# Mutating a nanobody against a nuclear transport factor 2 family protein

The target was a nuclear transport factor 2 family protein from a Chloroflexota bacterium.

Target sequence: MQLSGDDRTAIQDLVSRYNMAHDTDDVDGWLDTFTEDATFITGRSRREGHAELREFFLHGGERLPNVRHITYNSVFEPIEGESERVMMHSDLLVFRADDPPVLVLTRRYHDTLRRDGGEWRFERREITAD

Starting nanobody, numbered sequentially along the chain: QVQLVESGGGLVRTGGSLRLSCAASGSGISILVAKWYRQAPGLQREWIATIYPGGLIDYASSVEGRFTGSRENEETVYLYLNNLEPEDTAVYYCEVLDDDSLISYWGQGTQVTVSS

Folding the sequences together gives this model.
Amino acid sequence: MQLSGDDRTAIQDLVSRYNMAHDTDDVDGWLDTFTEDATFITGRSRREGHAELREFFLHGGERLPNVRHITYNSVFEPIEGESERVMMHSDLLVFRADDPPVLVLTRRYHDTLRRDGGEWRFERREITAD
Amino acid sequence: QVQLVESGGGLVRTGGSLRLSCAASGSGISILVAKWYRQAPGLQREWIATIYPGGLIDYASSVEGRFTGSRENEETVYLYLNNLEPEDTAVYYCEVLDDDSLISYWGQGTQVTVSS
Repeated sequence: MQLSGDDRTAIQDLVSRYNMAHDTDDVDGWLDTFTEDATFITGRSRREGHAELREFFLHGGERLPNVRHITYNSVFEPIEGESERVMMHSDLLVFRADDPPVLVLTRRYHDTLRRDGGEWRFERREITAD
Repeated sequence: QVQLVESGGGLVRTGGSLRLSCAASGSGISILVAKWYRQAPGLQREWIATIYPGGLIDYASSVEGRFTGSRENEETVYLYLNNLEPEDTAVYYCEVLDDDSLISYWGQGTQVTVSS
């Protein structure tokens, strides 16, 4: 599938909304970036659906104070025969918003995005160290 | 299941020092962030320090200058308690964020008792 310029802009907005919701402790905004049947994978841990994702967001990990998640270097990979799905791979940088800012960690995202009703959402998001 | 083990507590006299350790024994945990807390009898649990990747450490004002955190490796962090006073008597806990799963785990605590 060839992504339109409008699709790329919408996906960039999706990524920004995910990061902003995460960094402001907005669980509902964060969940809205995922499809209802989404899978979320961190190492050996796997969560499926909004109920498990909510539990992870609220209780599953230590939230770092005053951080900014920055997603960059997004590369799209078409899925043969699919017009409503695309794969995306990205770099993640997380900074403490100190003076000066401090790089805390780096990760990579491996995503499947799905378009439902004209809106893109994460159907699958995997976080890896490389 | 995952087991997080604090150790190094004990009885020490005023002005003494202890080294607490927090280790993920046999669990597959790789420590991304570690936090130290303490709880004295009848008081609320108090945050003491946060050890980040890359060497950044935040301290509560109550212990800054006397306590020092450190990271030995991806499985073990320490808290060095110096110039201890009776008011430092508490159960000390660590909480770690696993680098792989991004789930937090707590230990059962280690008792520190400072006598005059």

All structures and changes in binding were predicted by a computational model, not measured.

## 1. L32F

The first swap replaced L32, in the binder's CDR1, with a larger, aromatic phenylalanine. The starting design could not be placed reliably on the target, so the leucine's partners were unknown.

By the model, the mutant was less likely to bind, and the start remained the running best. Its placement was also uncertain, leaving no contacts to explain the result.

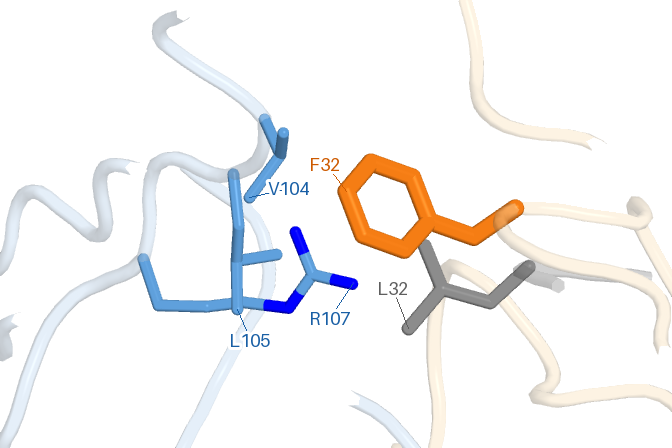
L32F is shown near target V104, L105 and R107, with the old side chain gray, the new one orange and target residues blue. Dashes in these pictures mark polar contacts in a single prediction; some don't hold up in repeat predictions, and the text doesn't count them.

## 2. P53R

In CDR2, the binder's rigid P53, with no known partners, became a long, positively charged arginine.

Binding was predicted to be less likely, and proline stayed. With the complex still poorly defined, the cause was unclear.

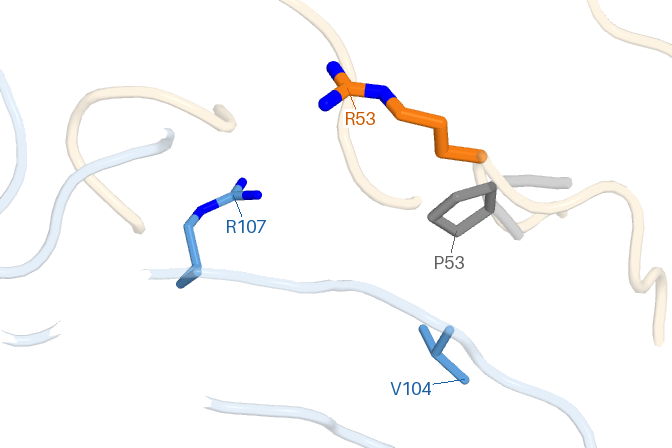
P53R is shown with target V104 and R107.

## 3. V33S

The binder's hydrophobic V33, in CDR1, was swapped for a small, polar serine. The valine's contacts could not be assigned either.

The model rated this mutant less likely to bind than the start, so it was dropped. No dependable structure emerged to show why.

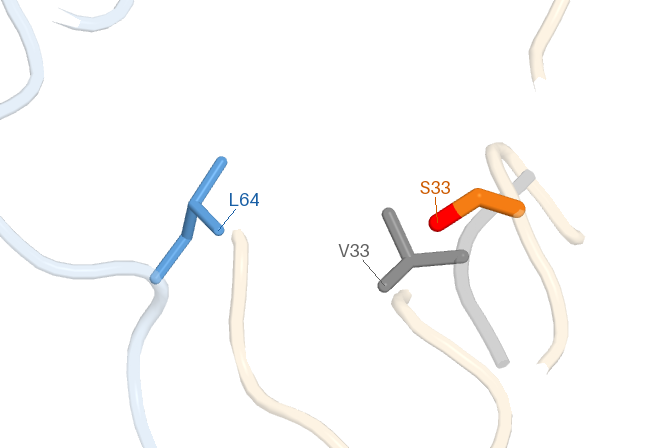
V33S is shown beside target L64.

## 4. I103E

This swap put a negatively charged glutamate in place of I103, a binder CDR3 residue without established contacts.

The mutant was far more likely to bind, by the model, and became the running best. The nanobody now had a well-defined position. Its E103 formed a salt bridge with target R47, hydrogen-bonded to target S45 and lay against both that serine and the target's helical F56. An acid probably suited this site because it could pair with the polar strand residues, anchoring CDR3 as isoleucine could not.

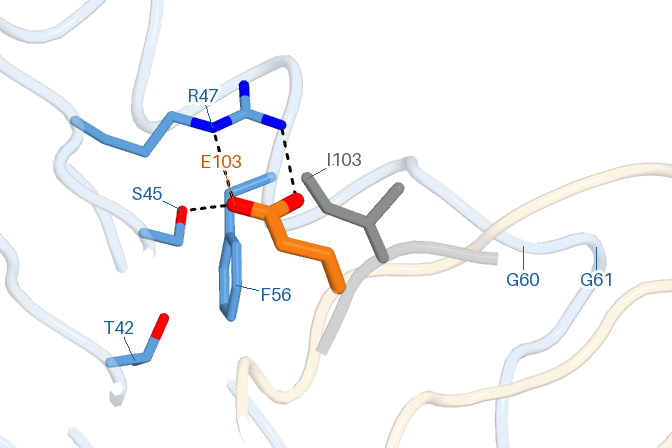
I103E is shown among target residues including S45, R47 and F56.

## 5. L32F

Phenylalanine was tried again at binder position 32, now with E103 present. In the running best, L32 rested against L105 on a target strand.

The swap made binding less likely in the model and was discarded. F32 reached target L64 and V104 as well as L105, binder L102 met target F56, and binder D58 was no longer near the like-charged target D98. These apparent gains did not explain the decline: more contact need not mean a better fit.

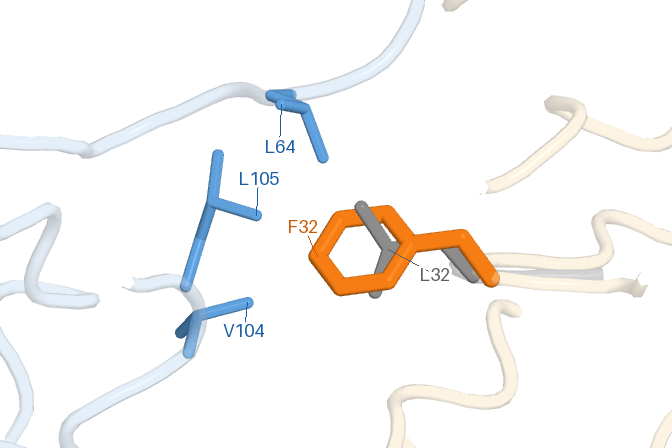
L32F is shown with target L64, V104 and L105.

## 6. L32M

The same binder leucine, touching target L105, was next exchanged for a flexible, unbranched methionine.

The model judged this mutant far less likely to bind, and L32 was retained. The nanobody could no longer be positioned with confidence. Perhaps a compact, branched side chain had helped to seat CDR1.

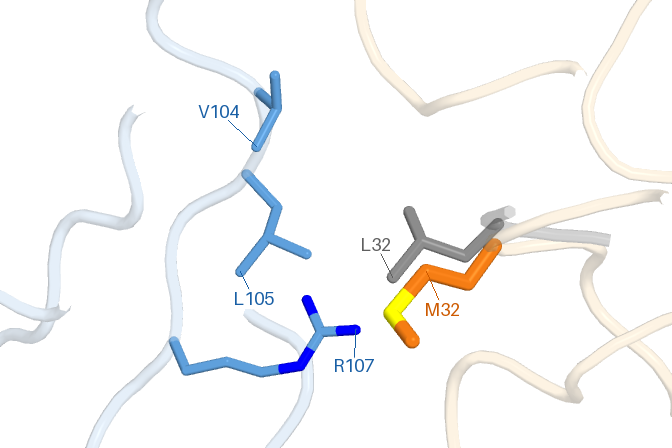
L32M is shown near target V104, L105 and R107.

## 7. L32V

Valine, branched like leucine but shorter, then replaced binder L32 opposite target L105.

This mutant was about as likely to bind as the running best, by the model, and was not adopted. V32 kept the contact with target L105, while binder S101 gained one with target R44. Either branched aliphatic residue seemed adequate for this hydrophobic spot.

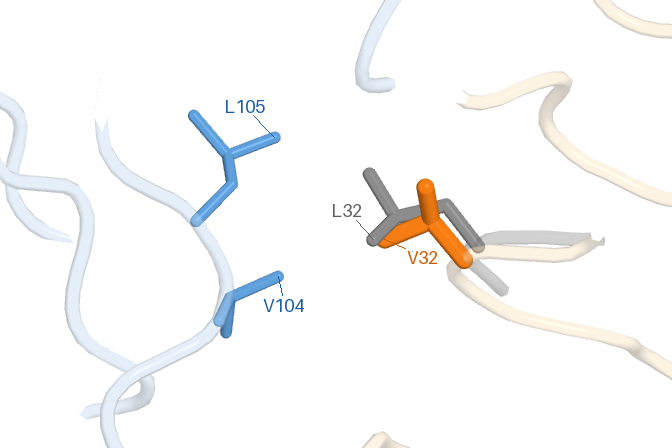
L32V is shown with target V104 and L105.

## 8. G28Q

The binder's G28, in CDR1, became glutamine. The glycine had hydrogen-bonded through its backbone to R44 in a target loop.

The predicted likelihood of binding hardly moved, so glycine stayed. Q28 lay along target R44 and hydrogen-bonded to it. Binder S101 also touched that arginine, and binder S104 bonded to the backbone of target G61. The cost of ordering a flexible side chain may have offset these additions.

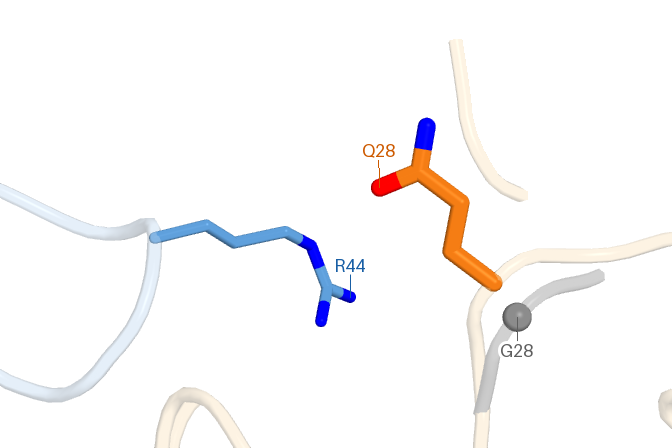
G28Q is shown beside target R44.

## 9. L56Q

In CDR2, a polar glutamine replaced binder L56, which had leaned on the target's strand residues R96 and V102.

By the model, binding became more likely, and this mutant, carrying I103E and L56Q, took over as the running best. Q56 touched target V102 but not R96, and binder Y52 now reached V102 too. Glutamine may have suited a partly exposed position while letting the tyrosine settle against the strand.

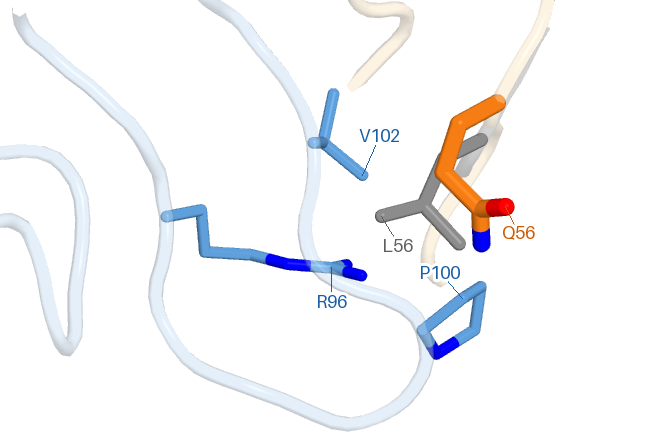
L56Q is shown with target R96, P100 and V102.

## 10. P53F

Binder P53, which sat against the target's strand residue V104, was swapped for phenylalanine.

The mutant came out far less likely to bind in the model and was rejected. F53 found no lasting partner on the target. Binder Y52 lost target V102, although it gained a hydrogen bond to target R96, and binder L97 met target E62. Since arginine had also fared poorly here, proline's small, rigid ring probably helped both to shape CDR2 and to fit the strand.

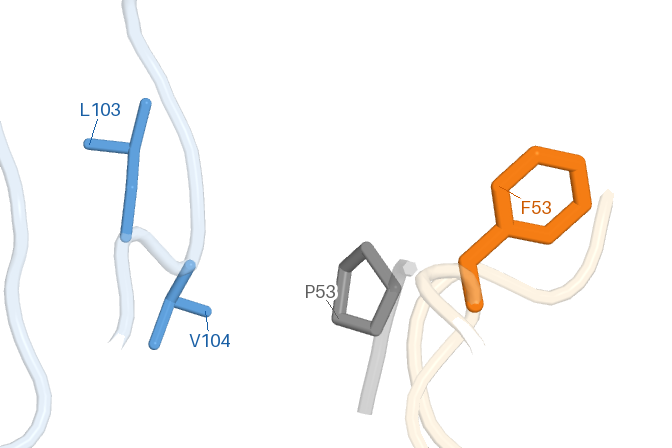
P53F is shown near target L103 and V104.

## 11. D100Q

A neutral glutamine replaced D100 in the binder's CDR3. The aspartate had nestled against target R44, forming a salt bridge with its side chain and a hydrogen bond with its backbone.

Binding was computed to be less likely, and the aspartate was kept. Q100 held target R44 by hydrogen bonding alone, and binder Y52 lost target V102. New contacts from binder L97 to target E62, and between the backbones of binder S104 and target G60, apparently could not make up for the missing charge pair.

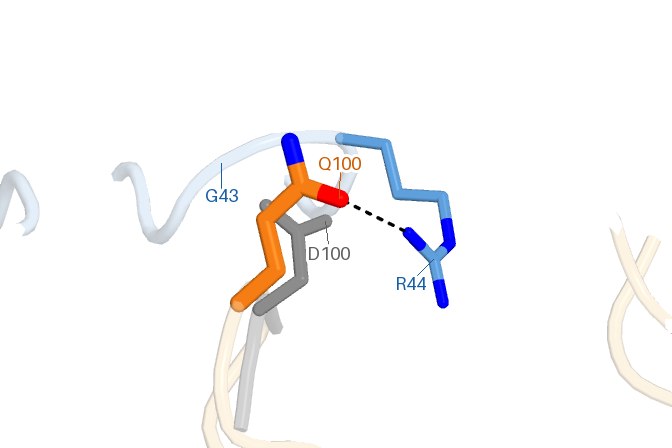
D100Q is shown with target G43 and R44.

## 12. S101N

The neighbouring binder residue, S101, became asparagine. The serine's backbone had hydrogen-bonded to T42 on a target strand.

The model found this mutant less likely to bind, leaving the running best unchanged. N101 preserved the backbone bond, touched target R44 and hydrogen-bonded to target S45. However, binder L102 lost its packing against target T42, as did binder E103 against target S45. The larger side chain may have displaced its neighbours.

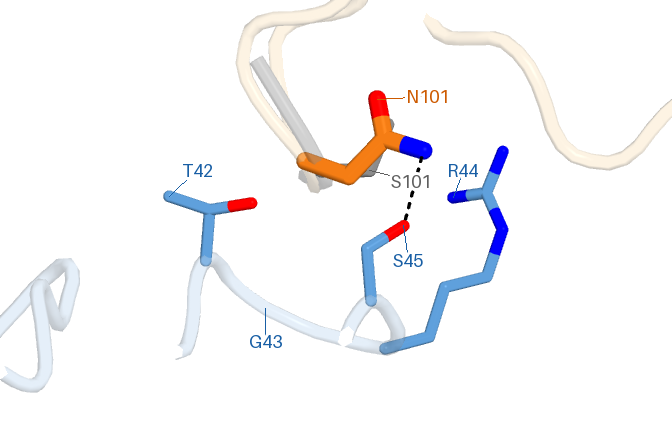
S101N is shown among target T42, G43, R44 and S45.

## 13. L32M

Methionine was tried again at binder position 32, this time with Q56 present. The leucine still lay against target L105.

The prediction was again far less likely binding, and the swap was dropped. M32 maintained the contact with target L105, but binder Y52 and P53 lost their hold on target V102 and V104, respectively. This suggested that the shape of residue 32 helped to position CDR2.

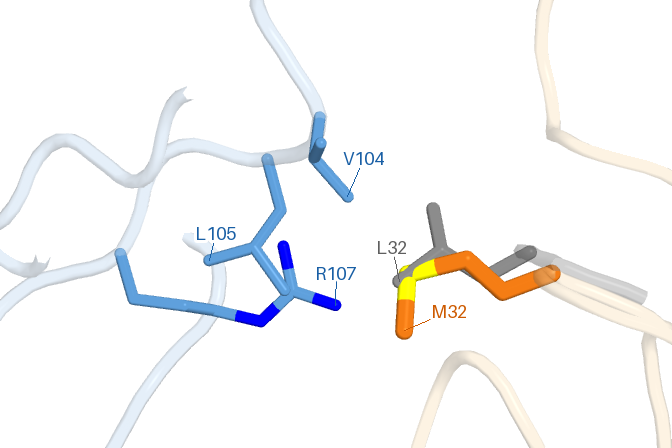
L32M is shown with target V104, L105 and R107.

## 14. D99I

Binder D99, in CDR3, was exchanged for a hydrophobic isoleucine. It had engaged the target's strand residue R107 through a salt bridge and a hydrogen bond from its own backbone.

This mutant was less likely to bind, according to the model, so D99 stayed. The backbone bond survived, but the salt bridge did not. Binder Y52 also drew away from target V102 and V104, and binder D100 lost its packing against target R44. The charge pair may therefore have steadied the wider interface.

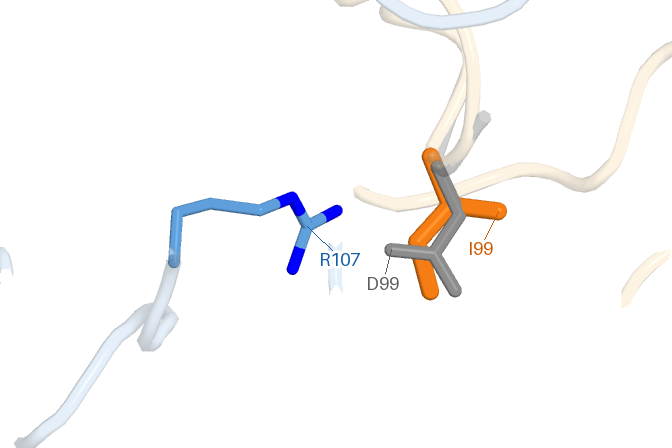
D99I is shown beside target R107.

## 15. E95Q

At the base of CDR3, binder E95 became glutamine, similar in shape but uncharged. The glutamate had only grazed the target's loop residues H59, G61 and E62.

The model rated the mutant more likely to bind, making it the running best. Q95 hydrogen-bonded to the backbone of target H59 and E62. Binder S104 gained a hydrogen bond to target H59 and binder W106 met target E62, though binder L102 lost target T42. The amide probably helped by donating hydrogen bonds, which a carboxylate cannot do, and by removing a negative charge near target E62.

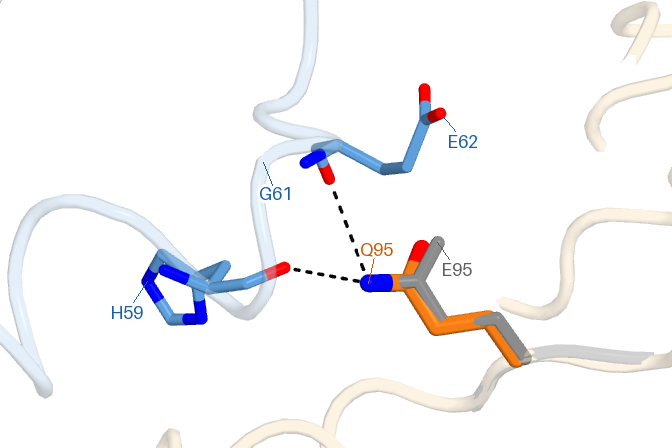
E95Q is shown with target H59, G61 and E62.

## The resulting design

The overall best design carried L56Q, E95Q and I103E. It had a confidently predicted interface and was, by the model, far more likely to bind than the start.

Final sequence: QVQLVESGGGLVRTGGSLRLSCAASGSGISILVAKWYRQAPGLQREWIATIYPGGQIDYASSVEGRFTGSRENEETVYLYLNNLEPEDTAVYYCQVLDDDSLESYWGQGTQVTVSS

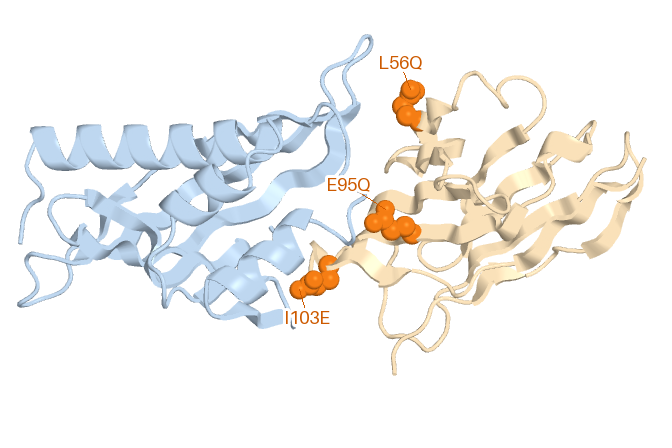
The whole final complex is shown with the target pale blue, the binder pale orange and the side chains that differ from the start as orange spheres.

## What this target wants from a binder

The predictions favored CDR3 acids facing target arginines: binder D99 with R107, D100 with R44 and E103 with R47. They preferred neutral glutamine at binder position 95, beside the target's H59–E62 loop, and at position 56, beside target V102. Binder L102 covered target F56, L105 and I127, and framework residues Y37, R45 and W106 engaged target E62, but these positions were never varied.

Against the target's hydrophobic V104 and L105, the model favored compact binder residues: proline at 53 and leucine or valine at 32. It disfavored methionine or phenylalanine at 32, arginine or phenylalanine at 53, asparagine in place of S101, and the swaps that removed the charge at 99 or 100.